A nanobody against a DUF2283 domain-containing protein, one mutation at a time

The surface this nanobody covers has two characters. One part is helical and offers mostly small side chains, with an acid at its edge. The other is made of strands and is rich in positive charge, with a few greasy residues among the basic ones. The target is a DUF2283 domain-containing protein, and the sequence shown may be only one domain of it. Structures and binding effects alike are computed here, not measured.

Target sequence: MNSVRITYDSEGDTLYISFGQPRGGTGYQISDQILLRLEPAGCVPVGLTIFNFLHHINSGQGIELDDVDDDLATALASKPVSQFLRVRKHNGKLAAYLREPSLREAVST
Starting nanobody sequence: QVQLVESGGGLVQPGRSLRLSCAASGYDDDFLYMAWYRQAPGKQRELVASIINWSIKNYADSVKGRFTISRDNGKNTVYLQMNSLKPEDTAVYYCNVNVGDYWGQGTQVTVSS

Numbering simply runs along each chain as shown, so it differs from the usual antibody schemes. On the target, the helical part includes D70, A73, T74, L76, A77 and S82, and the strands carry R86, V87, R88, K89, H90, L94 and Y97. R99 lies in a loop.

In the starting model, the nanobody's CDR1 places D29 by R86 and R88, and L32 and Y33 on the helix. CDR2 sets I52 and N53 on the helix, W54 on K89 and I56 on D70. CDR3 adds V99 by A77 and K79, and D101 by R99. Each mutant below is compared with the parent sequence, meaning the best design so far. A mutation is kept only if it is predicted to strengthen binding.

Q: The first mutant changes I to N at position 52, in CDR2. In the parent sequence, I52 rests against A73, T74 and A77 of the target. What happens when this greasy side chain becomes a polar one?
A: The mutation is predicted to weaken binding, so I52 stays. The model gives no trustworthy placement for the mutant, so its contacts cannot be read. A likely reason is that N is a poor match for a patch lined by alanines.

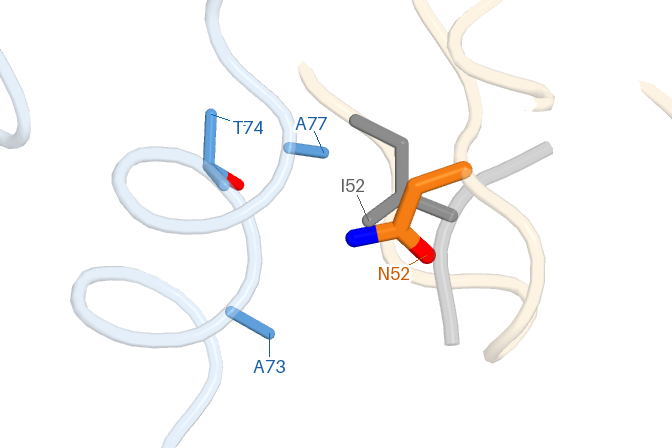
Close-up of I to N at position 52, with the old side chain in gray, the new one in orange and target residues A73, T74 and A77 in blue. Only one of the repeated predictions is pictured each time, with dashes for its possible hydrogen bonds; some don't hold up in repeat predictions, and the text doesn't count them.

Q: The next mutant changes D to N at position 101, in CDR3. D101 forms a salt bridge with the target's R99. Can a neutral side chain of nearly the same size stand in for it?
A: The modelled interaction gets weaker, and D101 is retained. Again no reliable pose comes out. Since N has almost the shape of D but no charge, the lost attraction to R99 is the probable cause.

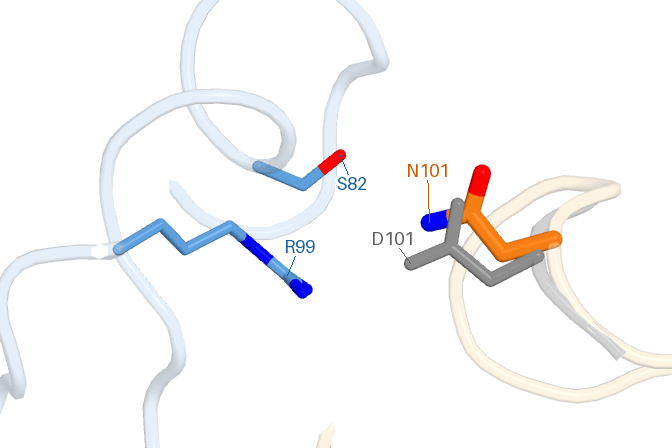
Close-up of D to N at position 101, laid onto the earlier design's pose, with target residues S82 and R99.

Q: What if I becomes Y at position 56, in CDR2? I56 sits against the target's D70, near the end of the helical patch.
A: This mutant is predicted to weaken binding, and the parent sequence is unchanged. The model is too unsure of the complex to show what Y56 would touch. Y is much bulkier than I, so crowding is possible, but the contacts cannot confirm it.

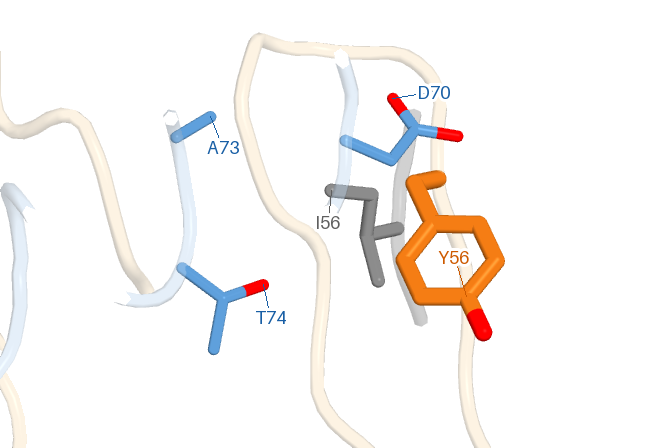
Close-up of I to Y at position 56, with target residues D70, A73 and T74.

Q: Position 98, in CDR3, holds an N that makes only slight contact with the target's S82 and R99. What does a mutation from N to D do there?
A: It is predicted to strengthen binding, and D98 joins the parent sequence. D98 forms salt bridges with R86 and R88 and also lies against R86. Around it, D101 gains a salt bridge with R86, F31 reaches R88 and V99 reaches S82, while L32 gives up L76 and A77, and I52 gives up T74. A negative charge facing a cluster of arginines is the likely benefit.

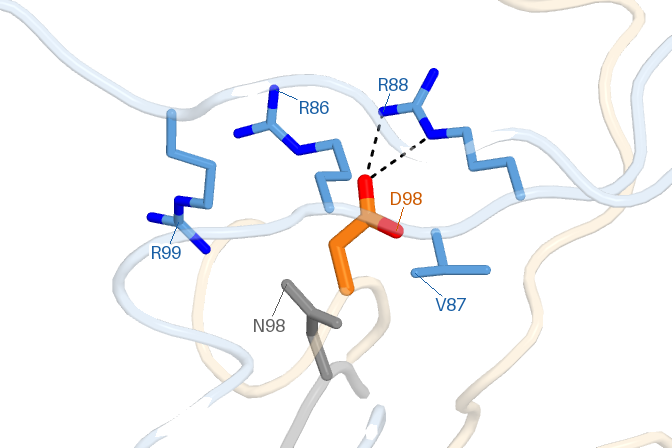
Close-up of N to D at position 98, with target residues R86, V87, R88 and R99.

Q: With D98 in place, the next mutant changes D to L at position 30, in CDR1. In the parent sequence, the backbone of residue 30 hydrogen-bonds with the backbone of the target's K89. What does a greasy side chain add or cost here?
A: The modelled interaction gets stronger, and L30 is carried forward. The backbone hydrogen bond survives, and the L side chain now lies along K89. Neighbouring D29 also gains a hydrogen bond to Y97. The gain probably comes from the nonpolar part of K89's long side chain, which L can cover.

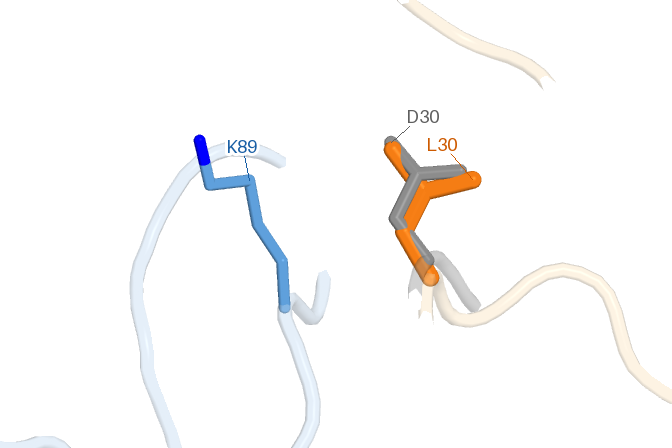
Close-up of D to L at position 30, with target residue K89.

Q: Position 56 comes up again, this time with I changed to N. I56 still rests against D70. Could a smaller, polar side chain suit this spot better?
A: No; the mutant is predicted to weaken binding, and I56 remains. This time there is a pose to read. N56 hydrogen-bonds to T74, N53 hydrogen-bonds to D70, and I52 touches T74 again. These added contacts don't explain the loss, though giving up a greasy side chain may cost more than they return.

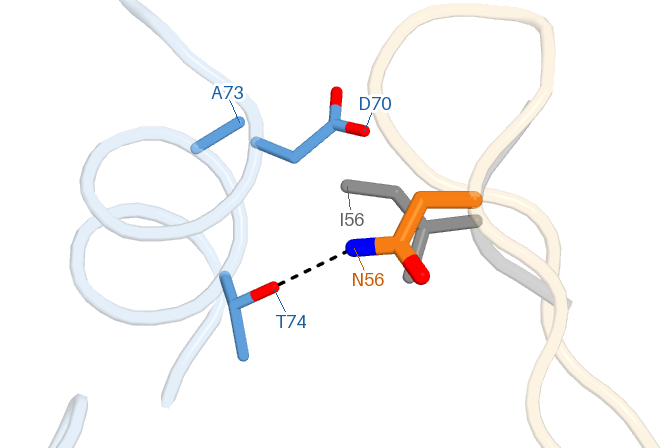
Close-up of I to N at position 56, with target residues D70, A73 and T74.

Q: F31, in CDR1, lies against the target's R88. How does the complex respond when F becomes I at position 31?
A: The modelled interaction weakens, so F31 is kept. I31 still touches R88, but nearby contacts shift: D98 no longer lies against R86, and V99 trades A77 and S82 for K79. The flat aromatic ring of F may simply suit a positively charged arginine better than the branched side chain of I.

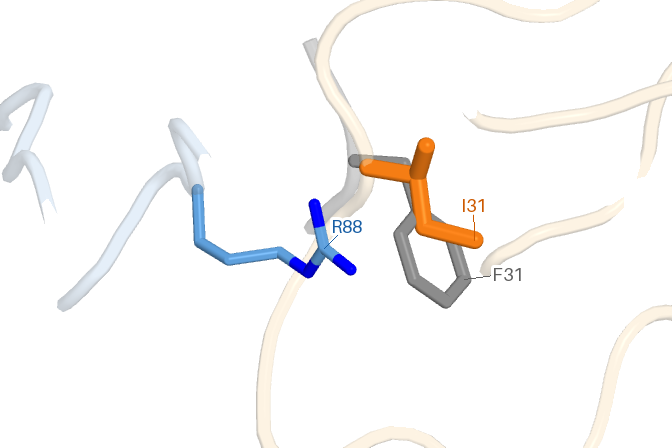
Close-up of F to I at position 31, with target residue R88.

Q: D98 makes salt bridges with R86 and R88. Does it matter if the same charge sits on a longer side chain, with D changed to E at position 98?
A: Hardly at all: predicted binding is about the same, and the parent sequence keeps D98. E98 forms the same two salt bridges and also lies against R86. Here the charge seems to matter more than the side chain's length.

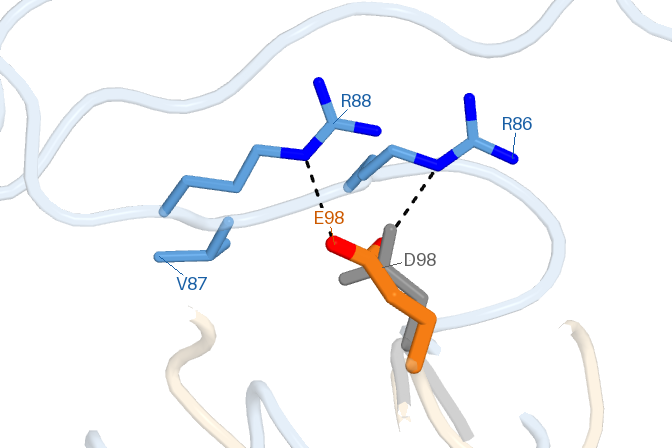
Close-up of D to E at position 98, with target residues R86, V87 and R88.

Q: L30 covers K89 while its backbone pairs with that residue. What follows when L becomes Y at position 30?
A: This mutant is predicted to weaken binding by a large margin, and L30 stays. Y30 keeps both the backbone hydrogen bond and the contact with K89. The changes are in its neighbours: D29 loses its hydrogen bond to Y97, L32 moves from L94 towards A77, and V99 leaves A77. The larger ring may disturb the rest of the loop.

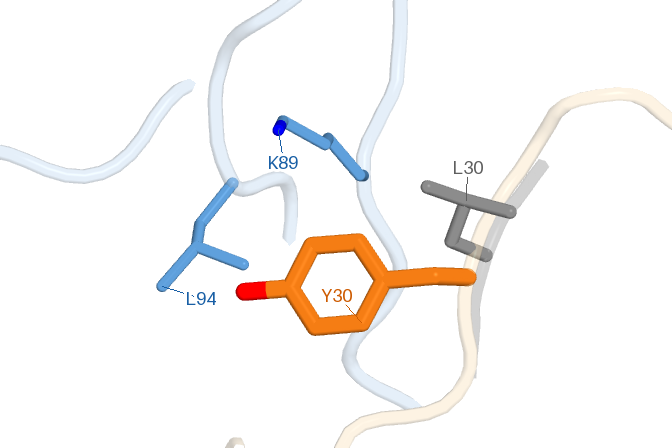
Close-up of L to Y at position 30, with target residues K89 and L94.

Q: And if the same L becomes W at position 30, larger still and less polar than Y?
A: Binding is again predicted to be far weaker, and the mutation is dropped. W30 also holds on to K89. D29 loses its contact with R88 and its hydrogen bond to Y97, finding instead a hydrogen bond to the backbone of N91. L32 loses L94, while I52 gains T74. As with Y, excess bulk is the simplest explanation.

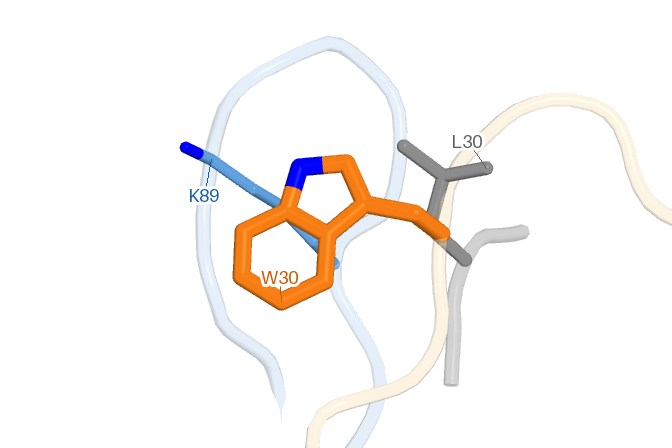
Close-up of L to W at position 30, with target residue K89.

Q: S55, in CDR2, has only marginal contact with the acidic D70. Would a positive charge help, with S changed to K at position 55?
A: There is no real change in predicted binding, and S55 remains in the parent sequence. K55 does form a salt bridge with D70, as opposite charges would suggest. The contacts don't show why this brings no benefit, but a salt bridge at the edge of an interface can be offset by the cost of stripping water from both charges.

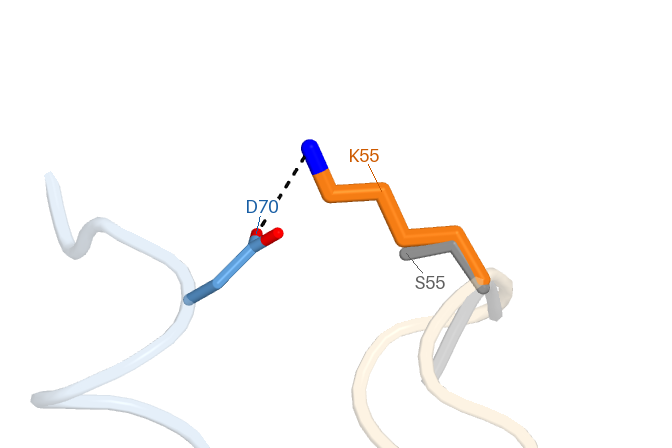
Close-up of S to K at position 55, with target residue D70.

Q: The next mutant changes D to T at position 98, replacing the charge that pairs with R86 and R88 by a small polar group. How much does that matter?
A: A great deal: the modelled interaction gets far weaker, and D98 stays. T98 has only a faint contact with R88. D29 also loses its hydrogen bond to Y97, and V99 loses A77 and S82, though L32 regains A77 and I52 regains T74. The missing negative charge is the likely main cause.

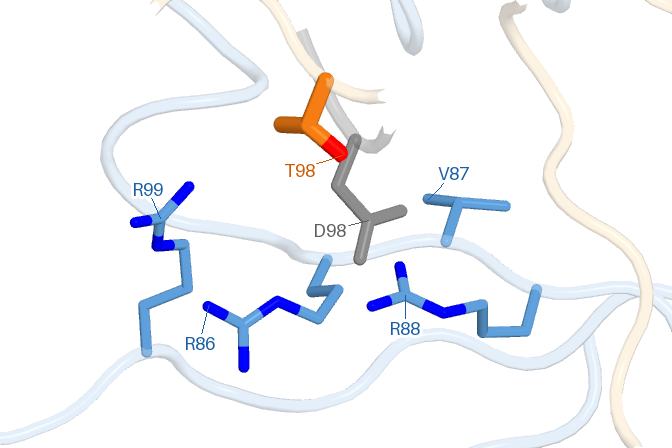
Close-up of D to T at position 98, with target residues R86, V87, R88 and R99.

Q: L is about the size of D but greasy. What does a change from D to L at position 98 do to the same pair of salt bridges?
A: It is predicted to weaken binding greatly, so the parent sequence is unaltered. L98 finds no lasting contact with the target, and V99 lets go of A77 and S82. A greasy side chain has little to offer two arginines that had been paired with an acid.

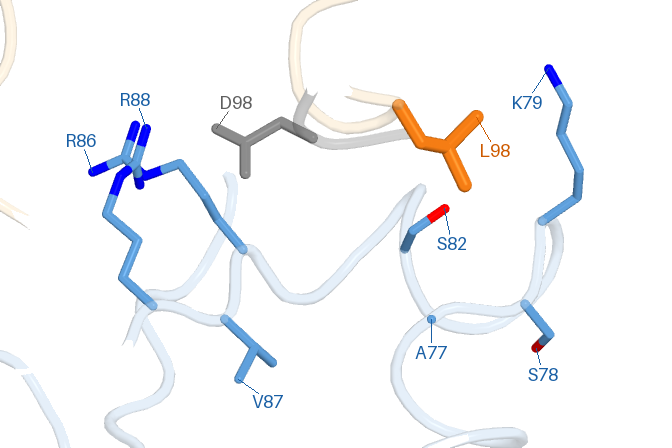
Close-up of D to L at position 98, with target residues A77, S78, K79, S82, R86, V87 and R88.

Q: D101 now makes salt bridges with both R86 and R99. Can the long, flexible side chain of M replace it at position 101?
A: The mutant is predicted to bind more weakly, and D101 is kept. M101 does lie against R86, but both salt bridges are gone, and so is the hydrogen bond from D29 to Y97. Contact without charge appears not to be enough here.

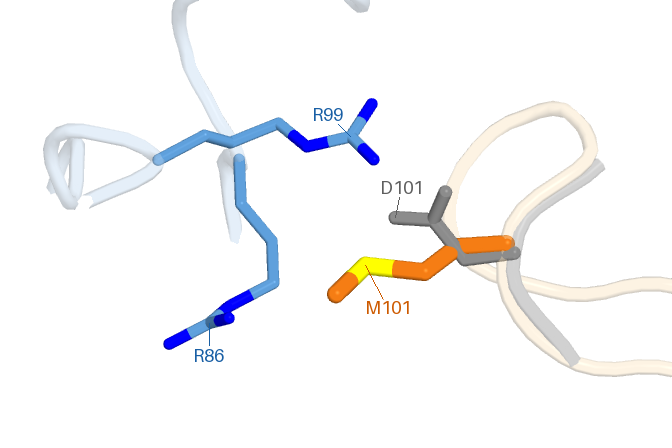
Close-up of D to M at position 101, with target residues R86 and R99.

Q: L32, in CDR1, touches V87 and L94 of the target. What difference does it make if L becomes I at position 32, an equally greasy side chain that branches closer to the backbone?
A: Predicted binding weakens, and L32 holds its place. I32 keeps V87 but exchanges L94 for R88. The lost greasy partner may account for the result, since overall greasiness barely changes.

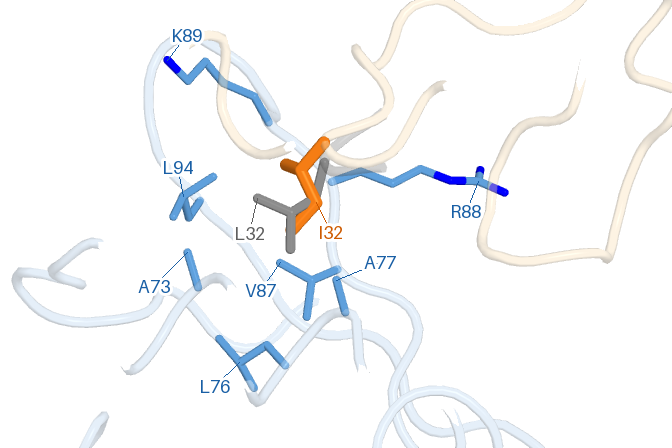
Close-up of L to I at position 32, with target residues A73, L76, A77, V87, R88, K89 and L94.

Q: N53, in CDR2, rests against A73. What if N becomes D at position 53, bringing a negative charge near the basic strand?
A: The modelled interaction gets weaker, and N53 stays. D53 forms a salt bridge with K89, but its contact with A73 is gone, and L32 loses L94. The new charge may not repay those losses, although the contacts alone don't settle the matter.

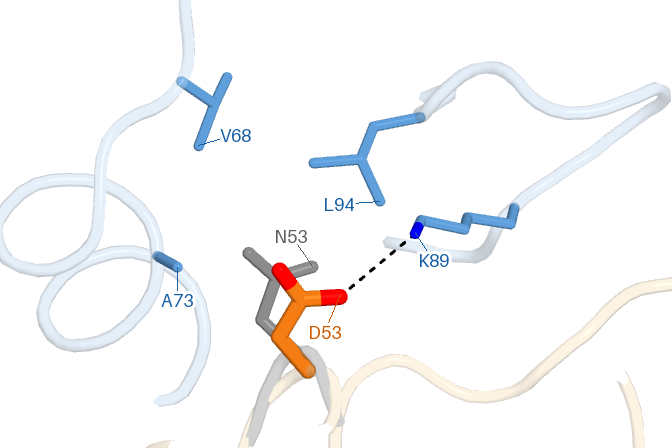
Close-up of N to D at position 53, with target residues V68, A73, K89 and L94.

Q: D101 still bridges R86 and R99. Does one extra carbon matter when D becomes E at position 101?
A: Predicted binding is essentially unchanged, and the parent sequence keeps D101. E101 forms both salt bridges and also lies against R99. The preserved charge probably explains why so little shifts.

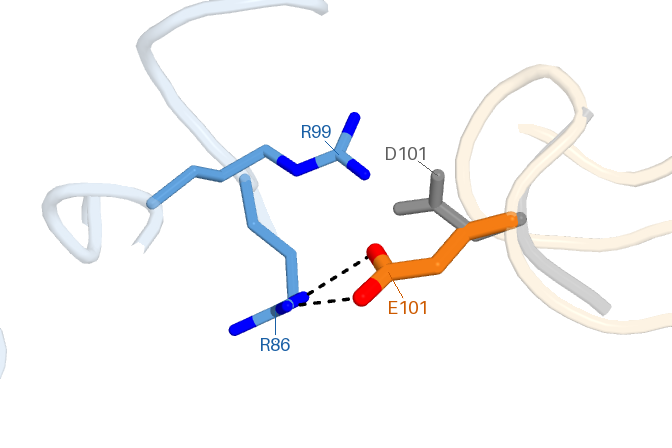
Close-up of D to E at position 101, with target residues R86 and R99.

Q: L32 returns, still touching V87 and L94. What happens if L becomes F at position 32?
A: The mutation is predicted to strengthen binding, and F32 enters the parent sequence. F32 keeps V87 and L94 and adds A73 and L76, while Y33 loses its contact with A77. The larger nonpolar ring likely covers more of the greasy surface between helix and strands.

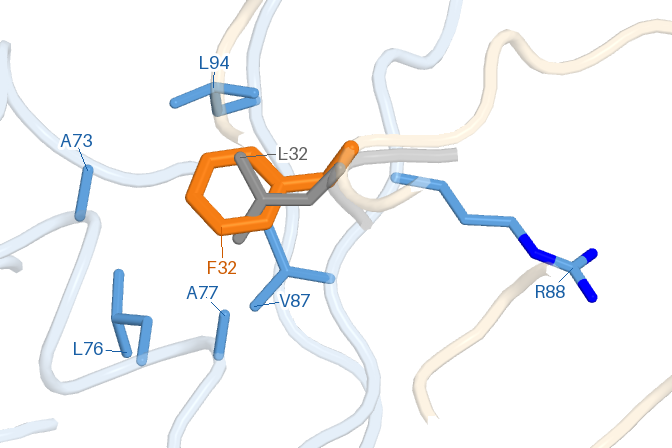
Close-up of L to F at position 32, with target residues A73, L76, A77, V87, R88 and L94.

That mutant is the overall best. It differs from the start by three mutations, N to D at position 98, D to L at position 30 and L to F at position 32, and its predicted binding is far stronger than that of the starting design.

Final nanobody sequence: QVQLVESGGGLVQPGRSLRLSCAASGYDDLFFYMAWYRQAPGKQRELVASIINWSIKNYADSVKGRFTISRDNGKNTVYLQMNSLKPEDTAVYYCNVDVGDYWGQGTQVTVSS

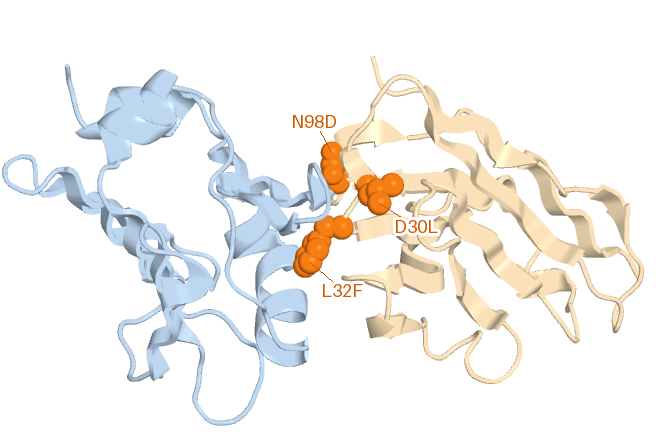
The whole final complex, with the target in pale blue, the binder in pale orange and the side chains that differ from the start as orange spheres.

What does this target want from a binder? Above all, the predictions favor negative charge facing its arginines. At position 98, D and E serve about equally well beside R86 and R88, while N, T and L all do worse. Position 101 follows the same pattern near R86 and R99: D and E are level, and N and M fall behind.

Next comes greasy contact of the right size. Position 32 favors F, which spans A73, L76, V87 and L94, over L, and L over I. Position 30, beside K89, favors L over D, but Y and W are strongly disfavored even though they keep the K89 contacts. At position 31, next to R88, F is preferred to I.

On the helical side, the predictions favor keeping I at position 52 over N, and I at position 56 over N or Y. N at position 53 does better than D. These positions have been tested with few alternatives, so the preferences are tentative.

The things to avoid are neutral replacements for the acids at 98 and 101, bulky rings at position 30, and polar replacements for the isoleucines of CDR2. A new salt bridge is no guarantee either: K at position 55 and D at position 53 each gain one, yet neither is predicted to improve binding.